# Fitting a nanobody to an acyl-CoA thioesterase

This site on an acyl-CoA thioesterase from a Deltaproteobacteria bacterium poses a mixed chemical problem. Its helices carry both charged and greasy side chains, its strands are largely hydrophobic, and its loops add polar groups. A binder must cover the nonpolar surface while leaving each charge with water or a partner.

Target sequence: MDAFRHVNNVVYFRWFKIARIAYFEKLGAFKPLPDTTIGPILVETSARYLKALTYPDTISVGVKSIHFSPEKIEQRYLIVSQRKNYACTEGAATIFGYDYKSMKRATIPDQVLKAIEKLEKNH

Starting nanobody: QVQLQESGGGLVQAGGSLRLSCAASGHTSSIFAMGWFRQAPGKEREFVGAIILIAGTTSYADSVKDRFTISRDNAKNTVYLEMNNLKPEDTAVYYCAAELDFDFSFTSPSDVDYWGQGTQVTVSS

Structure prediction before any mutation:
């Protein structure tokens, strides 16, 4: 249990990362506008462990944006054991717009927010 | 999948210069940052420098600051490491690295999503 709990923590954040990358890729968000240096930056992430996972298992990772505004995007993740068919871990992330040239927080472009709204309506 | 291919390594005398290249192929649109790590014999792989592809903003390890420069050619999906005033302690295998996530923590090997095969740089005294 304790050894698997330690390994499971690292693995859960890797699963969140994979889901987050896939989300933004599907969204097409922050793909280069000509001459833009604004992209996303992950500023906070967390996990809440509900039930332990045991090997072998196949898991599903769900991701959605529960809040999005010019100031930030808040995402939630859900990891579900397919073998046991229950939620085992919840995750969260906070994402800002960031200007990588000036190295300062930036407003999230409206086209990104519109893309998130469209994606989230199509549950 | 992303594949990274380094080139440009070799033998050079101390005080000399080399330019390494790393070409990315495959699903390159998802790459957030690219950079370089190096591993000397008997040592751990260590951060050398990185470039954020959207902005061209660079960062460097203190040991190579002012001697090494990273640049990019977005059209070729290629980054370069220009190494000047080389020292024997720069002798190592140099690895190209790519990170897909945007947490701006590209200084640890554990943050790297894809590695190149490495290219040997040897600096003779």
């Amino acid at each position: 249990m304790d050894a698997f709990r330690h390994v499971n923590n690292v693995v859960y954040f890797r699963w969140f990362k994979i889901a987050r990358i896939a989300y933004f890729e599907k969204l097409g968000a922050f793909k280069p506008l000509p001459d833009t240096t604004i992209g996303p930056i992950l500023v906070e992430t967390s996990a809440r462990y509900l039930k332990a996972l045991t090997y072998p298992d196949t898991i599903s990772v769900g991701v959605k944006s529960i809040h999005f505004s010019p100031e930030k995007i808040e995402q939630r993740y859900l990891i579900v054991s397919q073998r046991k068919n229950y939620a085992c871990t919840e995750g969260a992330a906070t994402i800002f717009g960031y200007d990588y040239k000036s190295m300062k927080r930036a407003t999230i472009p409206d086209q990104v927010l519109k893309a998130i709204e469209k994606l989230e309506k199509n549950h | 999948q992303v594949q990274l291919q380094e080139s440009g390594g070799g033998l050079v005398q101390a005080g000399g210069s080399l330019r390494l290249s790393c070409a990315a192929s495959g699903h390159t649109s998802s790459i957030f940052a690219m950079g370089w790590f190096r591993q000397a014999p008997g040592k751990e792989r260590e951060f050398v420098g990185a470039i954020i592809l959207i902005a061209g903003t660079t960062s460097y390890a203190d040991s190579v600051k002012d001697r090494f420069t990273i640049s990019r050619d977005n059209a070729k999906n290629t980054v370069y490491l220009e190494m000047n005033n080389l020292k024997p302690e720069d002798t190592a295998v140099y690895y190209c690295a790519a990170e897909l996530d945007f947490d701006f923590s590209f200084t640890s090997p554990s943050d790297v999503d894809y590695w190149g095969q490495g290219t040997q740089v040897t600096v003779s005294s």

Numbering is sequential along each chain and follows no antibody scheme. Every structure and outcome here is a computer prediction, with no experiment behind it. Each mutant is compared with the reference, the best design so far.

## CDR3 and CDR1 around the target's Y100

For predicted binding to the target, D103→G is neutral. This CDR3 aspartate rests against target L42, whereas glycine only grazes target I41 and Y100. Binder F102 also loses its backbone hydrogen bond to target L42, at no evident net cost. The starting design remains the reference.

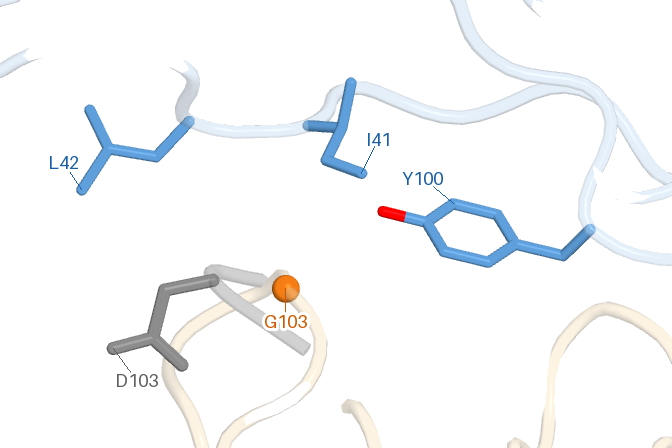
Binder D103→G near target I41, L42 and Y100, with the old side chain gray, the new one orange and target residues blue. These views use one predicted model apiece and draw its polar contacts as dashes; the text counts only contacts that most of the models share.

In terms of predicted binding, F32→K makes the binder far inferior to the reference. The CDR1 phenylalanine lies against target Y100, and with lysine the model finds no reliable placement for the binder. A flexible, charged chain is probably a poor substitute for a ring beside this tyrosine.

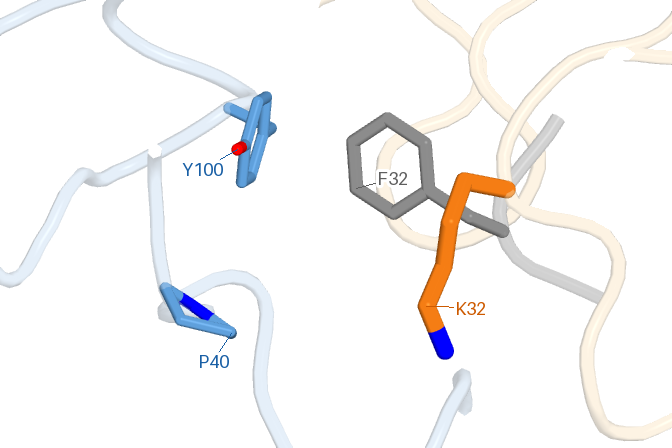
Binder F32→K with target P40 and Y100.

Status of G56→D, D103→G and F104→I together: predicted affinity improved over the reference. In CDR3, F104 touches only target M103, while isoleucine also reaches I41, Y98 and Y100. G103 again gives up target L42, and CDR2 position 56 makes no lasting contact either way. Binder E99 gains a salt bridge to target K17, while F102 loses its contacts with target L42 and I95. The branched isoleucine may suit this hydrophobic patch, but its share cannot be separated. All three edits enter the reference.

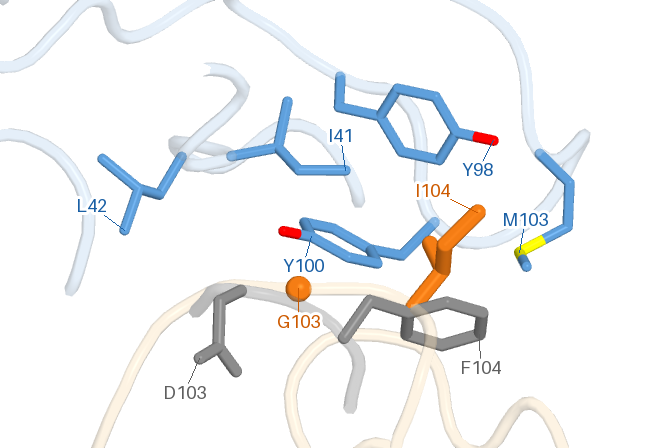
Binder F104→I and D103→G with target I41, L42, Y98, Y100 and M103.

## The target's loops and helical charges

The edit I54→T loosens the binder's modelled hold on the target. The CDR2 isoleucine covers target T37 and Y100. Threonine leaves both for target P32, and binder I104 loses target Y98, although F102 regains target L42 and I95. A smaller, polar side chain seems to cover the tyrosine less well.

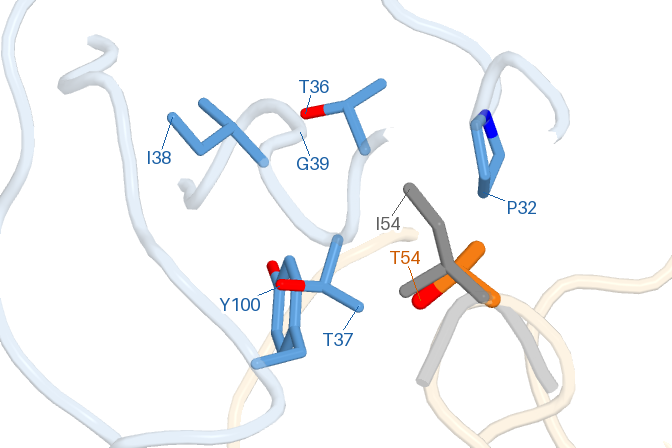
Binder I54→T with target P32, T37 and Y100.

Judged against the reference, D113→E confers no real change in predicted binding. Either acid at this CDR3 position forms a salt bridge with target K17, whose flexibility presumably accommodates the extra length. The reference keeps aspartate.

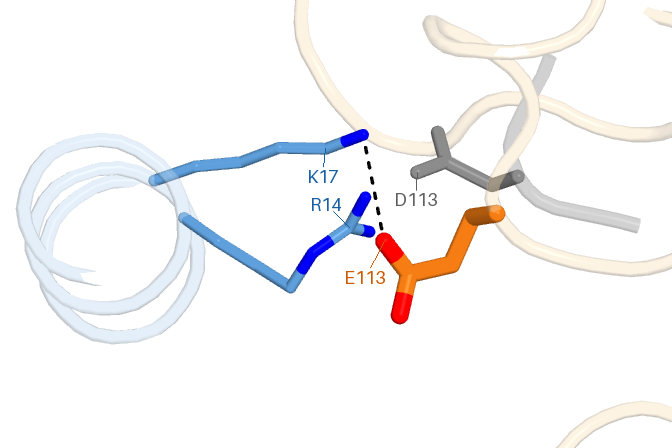
Binder D113→E with target R14 and K17.

When F32→H is introduced into the reference, computed binding is improved. Histidine keeps a flat ring against target Y100, which lysine cannot offer. Binder F102 recovers its backbone hydrogen bond to target L42, while binder E99 loses its bridge to K17. A smaller, more polar ring may fit better here, and H32 is carried forward.

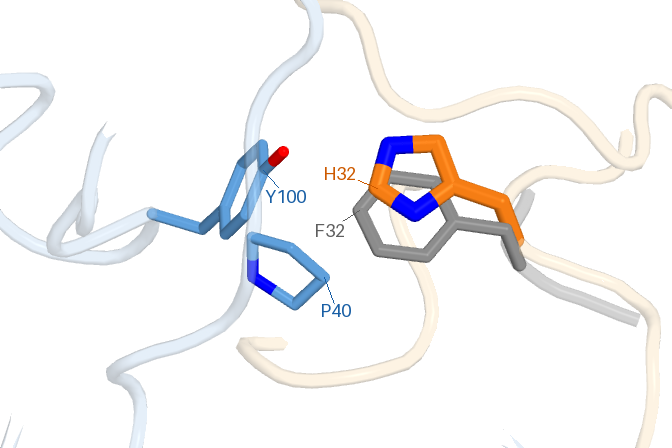
Binder F32→H with target P40 and Y100.

For predicted binding, A55→F is severely detrimental. This CDR2 alanine nestles among target T37, Y100 and K101, and the mutant has no convincing docked arrangement. There is probably room for a methyl group but not for a phenyl ring.

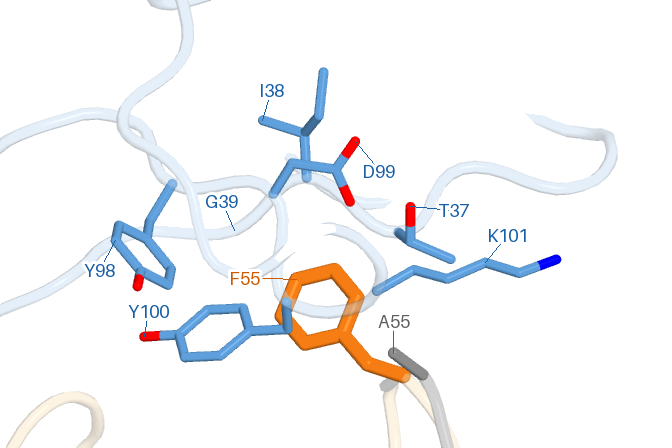
Binder A55→F, laid onto the earlier design's pose, with target T37, Y100 and K101.

## CDR3 between helix and strand

Together, S29→G, F102→R and D113→T are expected to make the binder far inferior to the reference. Beforehand, S29 in CDR1 skims target E25 and K31, F102 sits among target R20, F24, P40 and I41, and D113 pairs with target K17. The mutant cannot be placed with confidence. Putting arginine in a greasy hollow beside target R20 looks costly, as does losing the salt bridge, but neither effect is isolated.

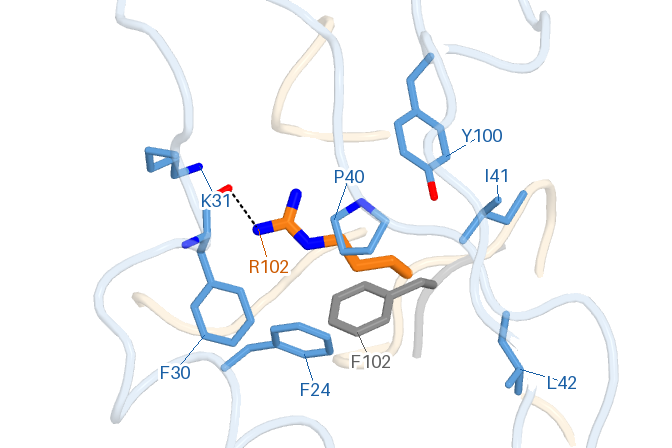
Binder F102→R with target F24, P40, I41 and L42.

Status of L100→I, D101→N and I104→L: predicted affinity greatly diminished versus the reference. In the reference's CDR3, L100 meets target I21, D101 touches target K17 and forms a salt bridge with R20, and I104 covers target Y98, Y100 and M103. No dependable complex emerges for the mutant. Although the edits look conservative, they remove a charge and move two branch points, any of which could matter.

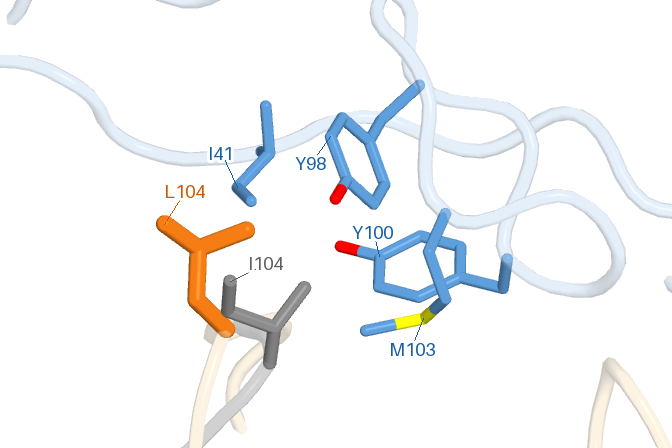
Binder I104→L with target I41, Y98, Y100 and M103.

With F102→V, the binder's computed hold is much looser. Valine touches target P40, I41 and L42 but no longer reaches R20 or F24, and the backbone hydrogen bond to L42 disappears. Binder I104 also trades target Y100 for I41. Valine appears too short to span helix and strand as the ring does.

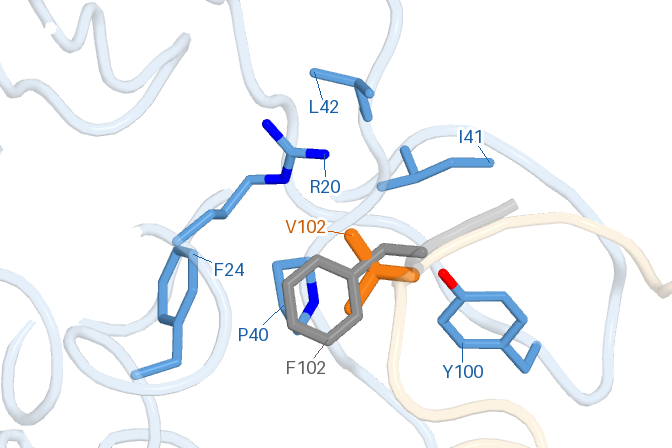
Binder F102→V with target R20, F24, P40, I41 and L42.

## Around the target's M103

Judged against the reference, T57→R confers essentially no change in expected binding. Both residues at this CDR2 position lean on target M103, and the hydrogen bond shifts from the backbone of target Y100 to that of K101. The exchange looks even, and threonine stays.

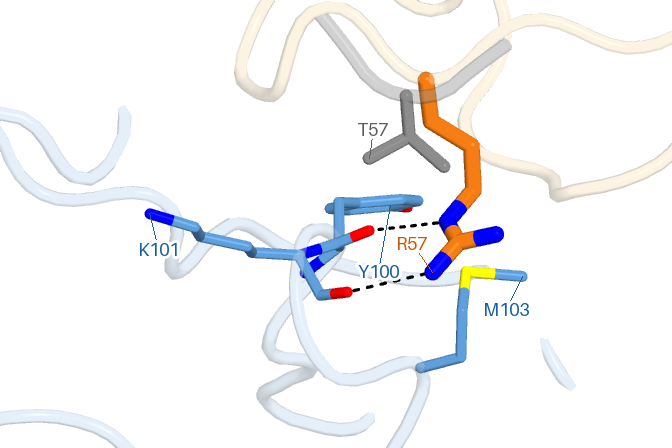
Binder T57→R with target Y100, K101 and M103.

When H32→F, G103→D and I104→F are introduced, predicted binding is weakened. These edits restore three starting residues. F32 still meets target Y100, D103 regains target L42, and F104 adds target I41 to the isoleucine's partners. Binder F102 also gains packing against target L42 and I95. The contacts do not explain the decline, a reminder that more touching need not mean a better fit.

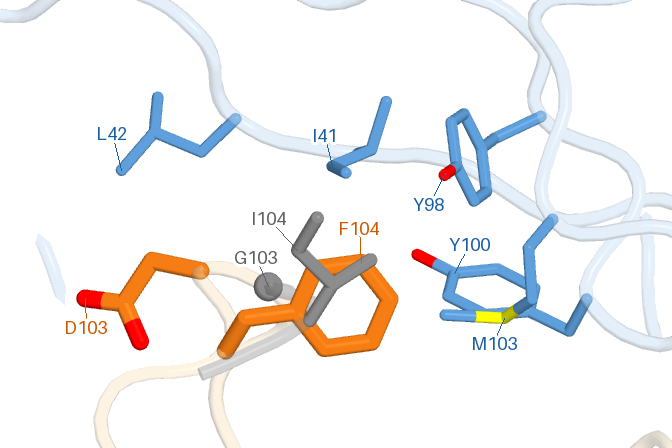
Binder I104→F and G103→D with target I41, L42, Y98, Y100 and M103.

## CDR3 and the rim of the site

For modelled binding, S105→D is beneficial. Neither residue at this CDR3 position keeps contact with the target, so direct interactions offer no explanation. An effect on loop shape or longer-range electrostatics is possible. D105 joins the reference.

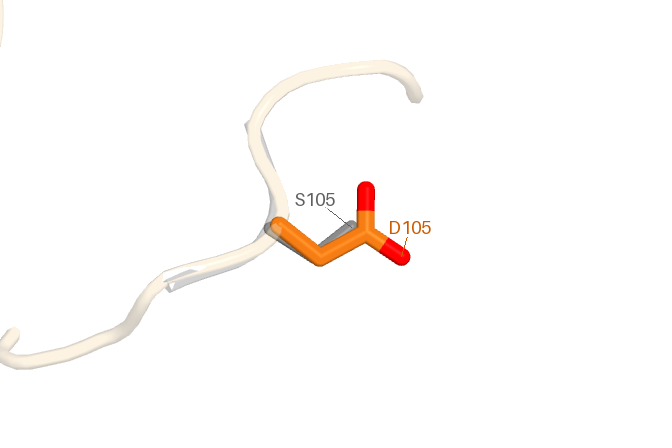
Binder S105→D, with no target residue close enough to be drawn.

In terms of predicted binding, L100→F, G103→H and D113→G make the binder far inferior to the reference. They enlarge the residue against target I21, add a ring where glycine brushes target I41 and Y100, and remove the acid paired with target K17. The model settles on no trustworthy arrangement. Crowding and the lost charge are both plausible causes.

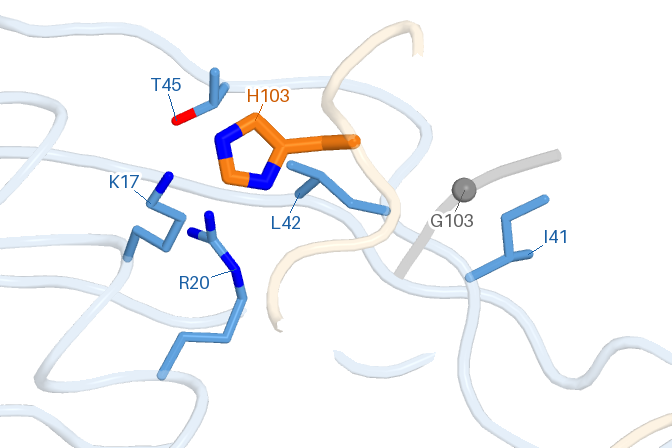
Binder G103→H, laid onto the earlier design's pose, with target K17, R20, I41 and L42.

Status of S29→G: predicted affinity retained. The serine's faint contact with target E25 vanishes, as does binder H27's packing there, so this rim seems to contribute little. The result also points to F102→R or D113→T as the likelier trouble in the earlier mutant that shares this edit. The reference keeps serine.

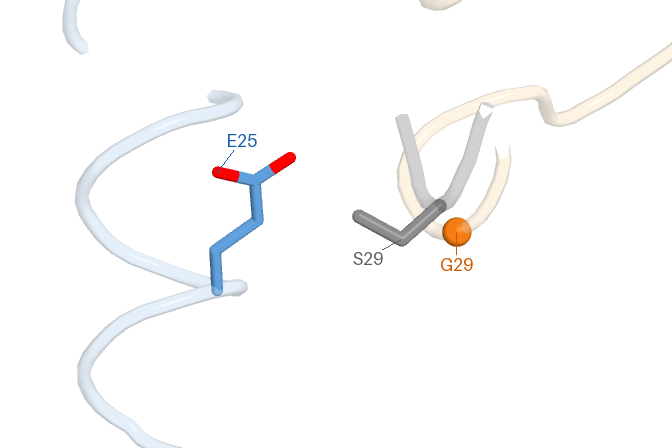
Binder S29→G with target E25.

With E99→W, F102→W and I104→S, the expected hold on the target is much looser. Binder position 99 has no stable contact before or after. W102 keeps the phenylalanine's packing partners and adds target I95, but loses the backbone hydrogen bond to L42. S104 abandons target I41, Y98, Y100 and M103. Uncovering that hydrophobic patch is a likely cost, though either tryptophan may contribute.

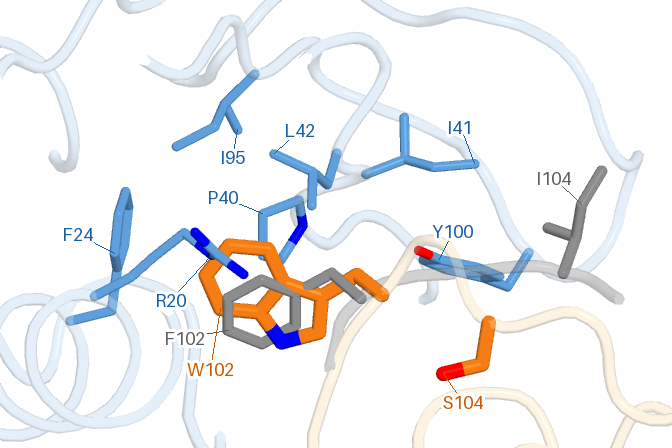
Binder F102→W and I104→S with target R20, F24, I41, L42, I95 and Y100.

## The whole interface

The best design carries F32→H, G56→D, D103→G, F104→I and S105→D. It is predicted to bind far better than the start, and its interface is modelled with confidence.

Final sequence: QVQLQESGGGLVQAGGSLRLSCAASGHTSSIHAMGWFRQAPGKEREFVGAIILIADTTSYADSVKDRFTISRDNAKNTVYLEMNNLKPEDTAVYYCAAELDFGIDFTSPSDVDYWGQGTQVTVSS

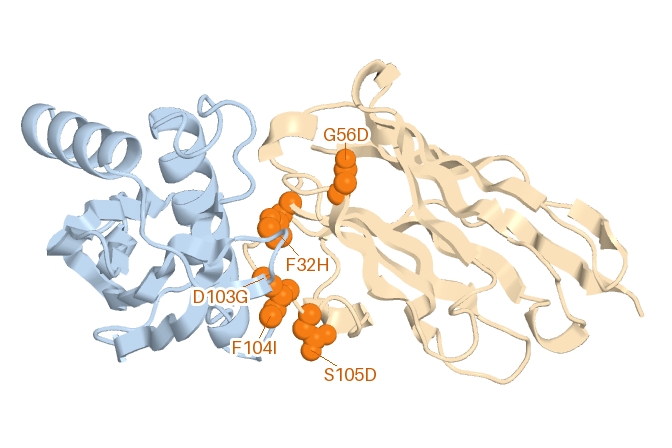
The final complex, with the target pale blue, the binder pale orange and side chains that differ from the start as orange spheres.

The predictions favor a binder with phenylalanine at 102, spanning the target's helix and strand, and a hydrophobic residue at 104 over target I41, Y98, Y100 and M103. Isoleucine serves there alongside G103, though it is tested only in combination. Around target Y100, they favor a ring at binder position 32, preferably histidine, with isoleucine at 54 and a small residue at 55.

The best design also keeps L100 against target I21 and acids at 101 and 113 facing target R20 and K17. Aspartate at 105 helps without a steady contact, while binder positions 29 and 57 tolerate the edits tried. The predictions argue against lysine at 32, threonine at 54, bulk at 55 and a short side chain at 102, and, less directly, against removing either salt bridge.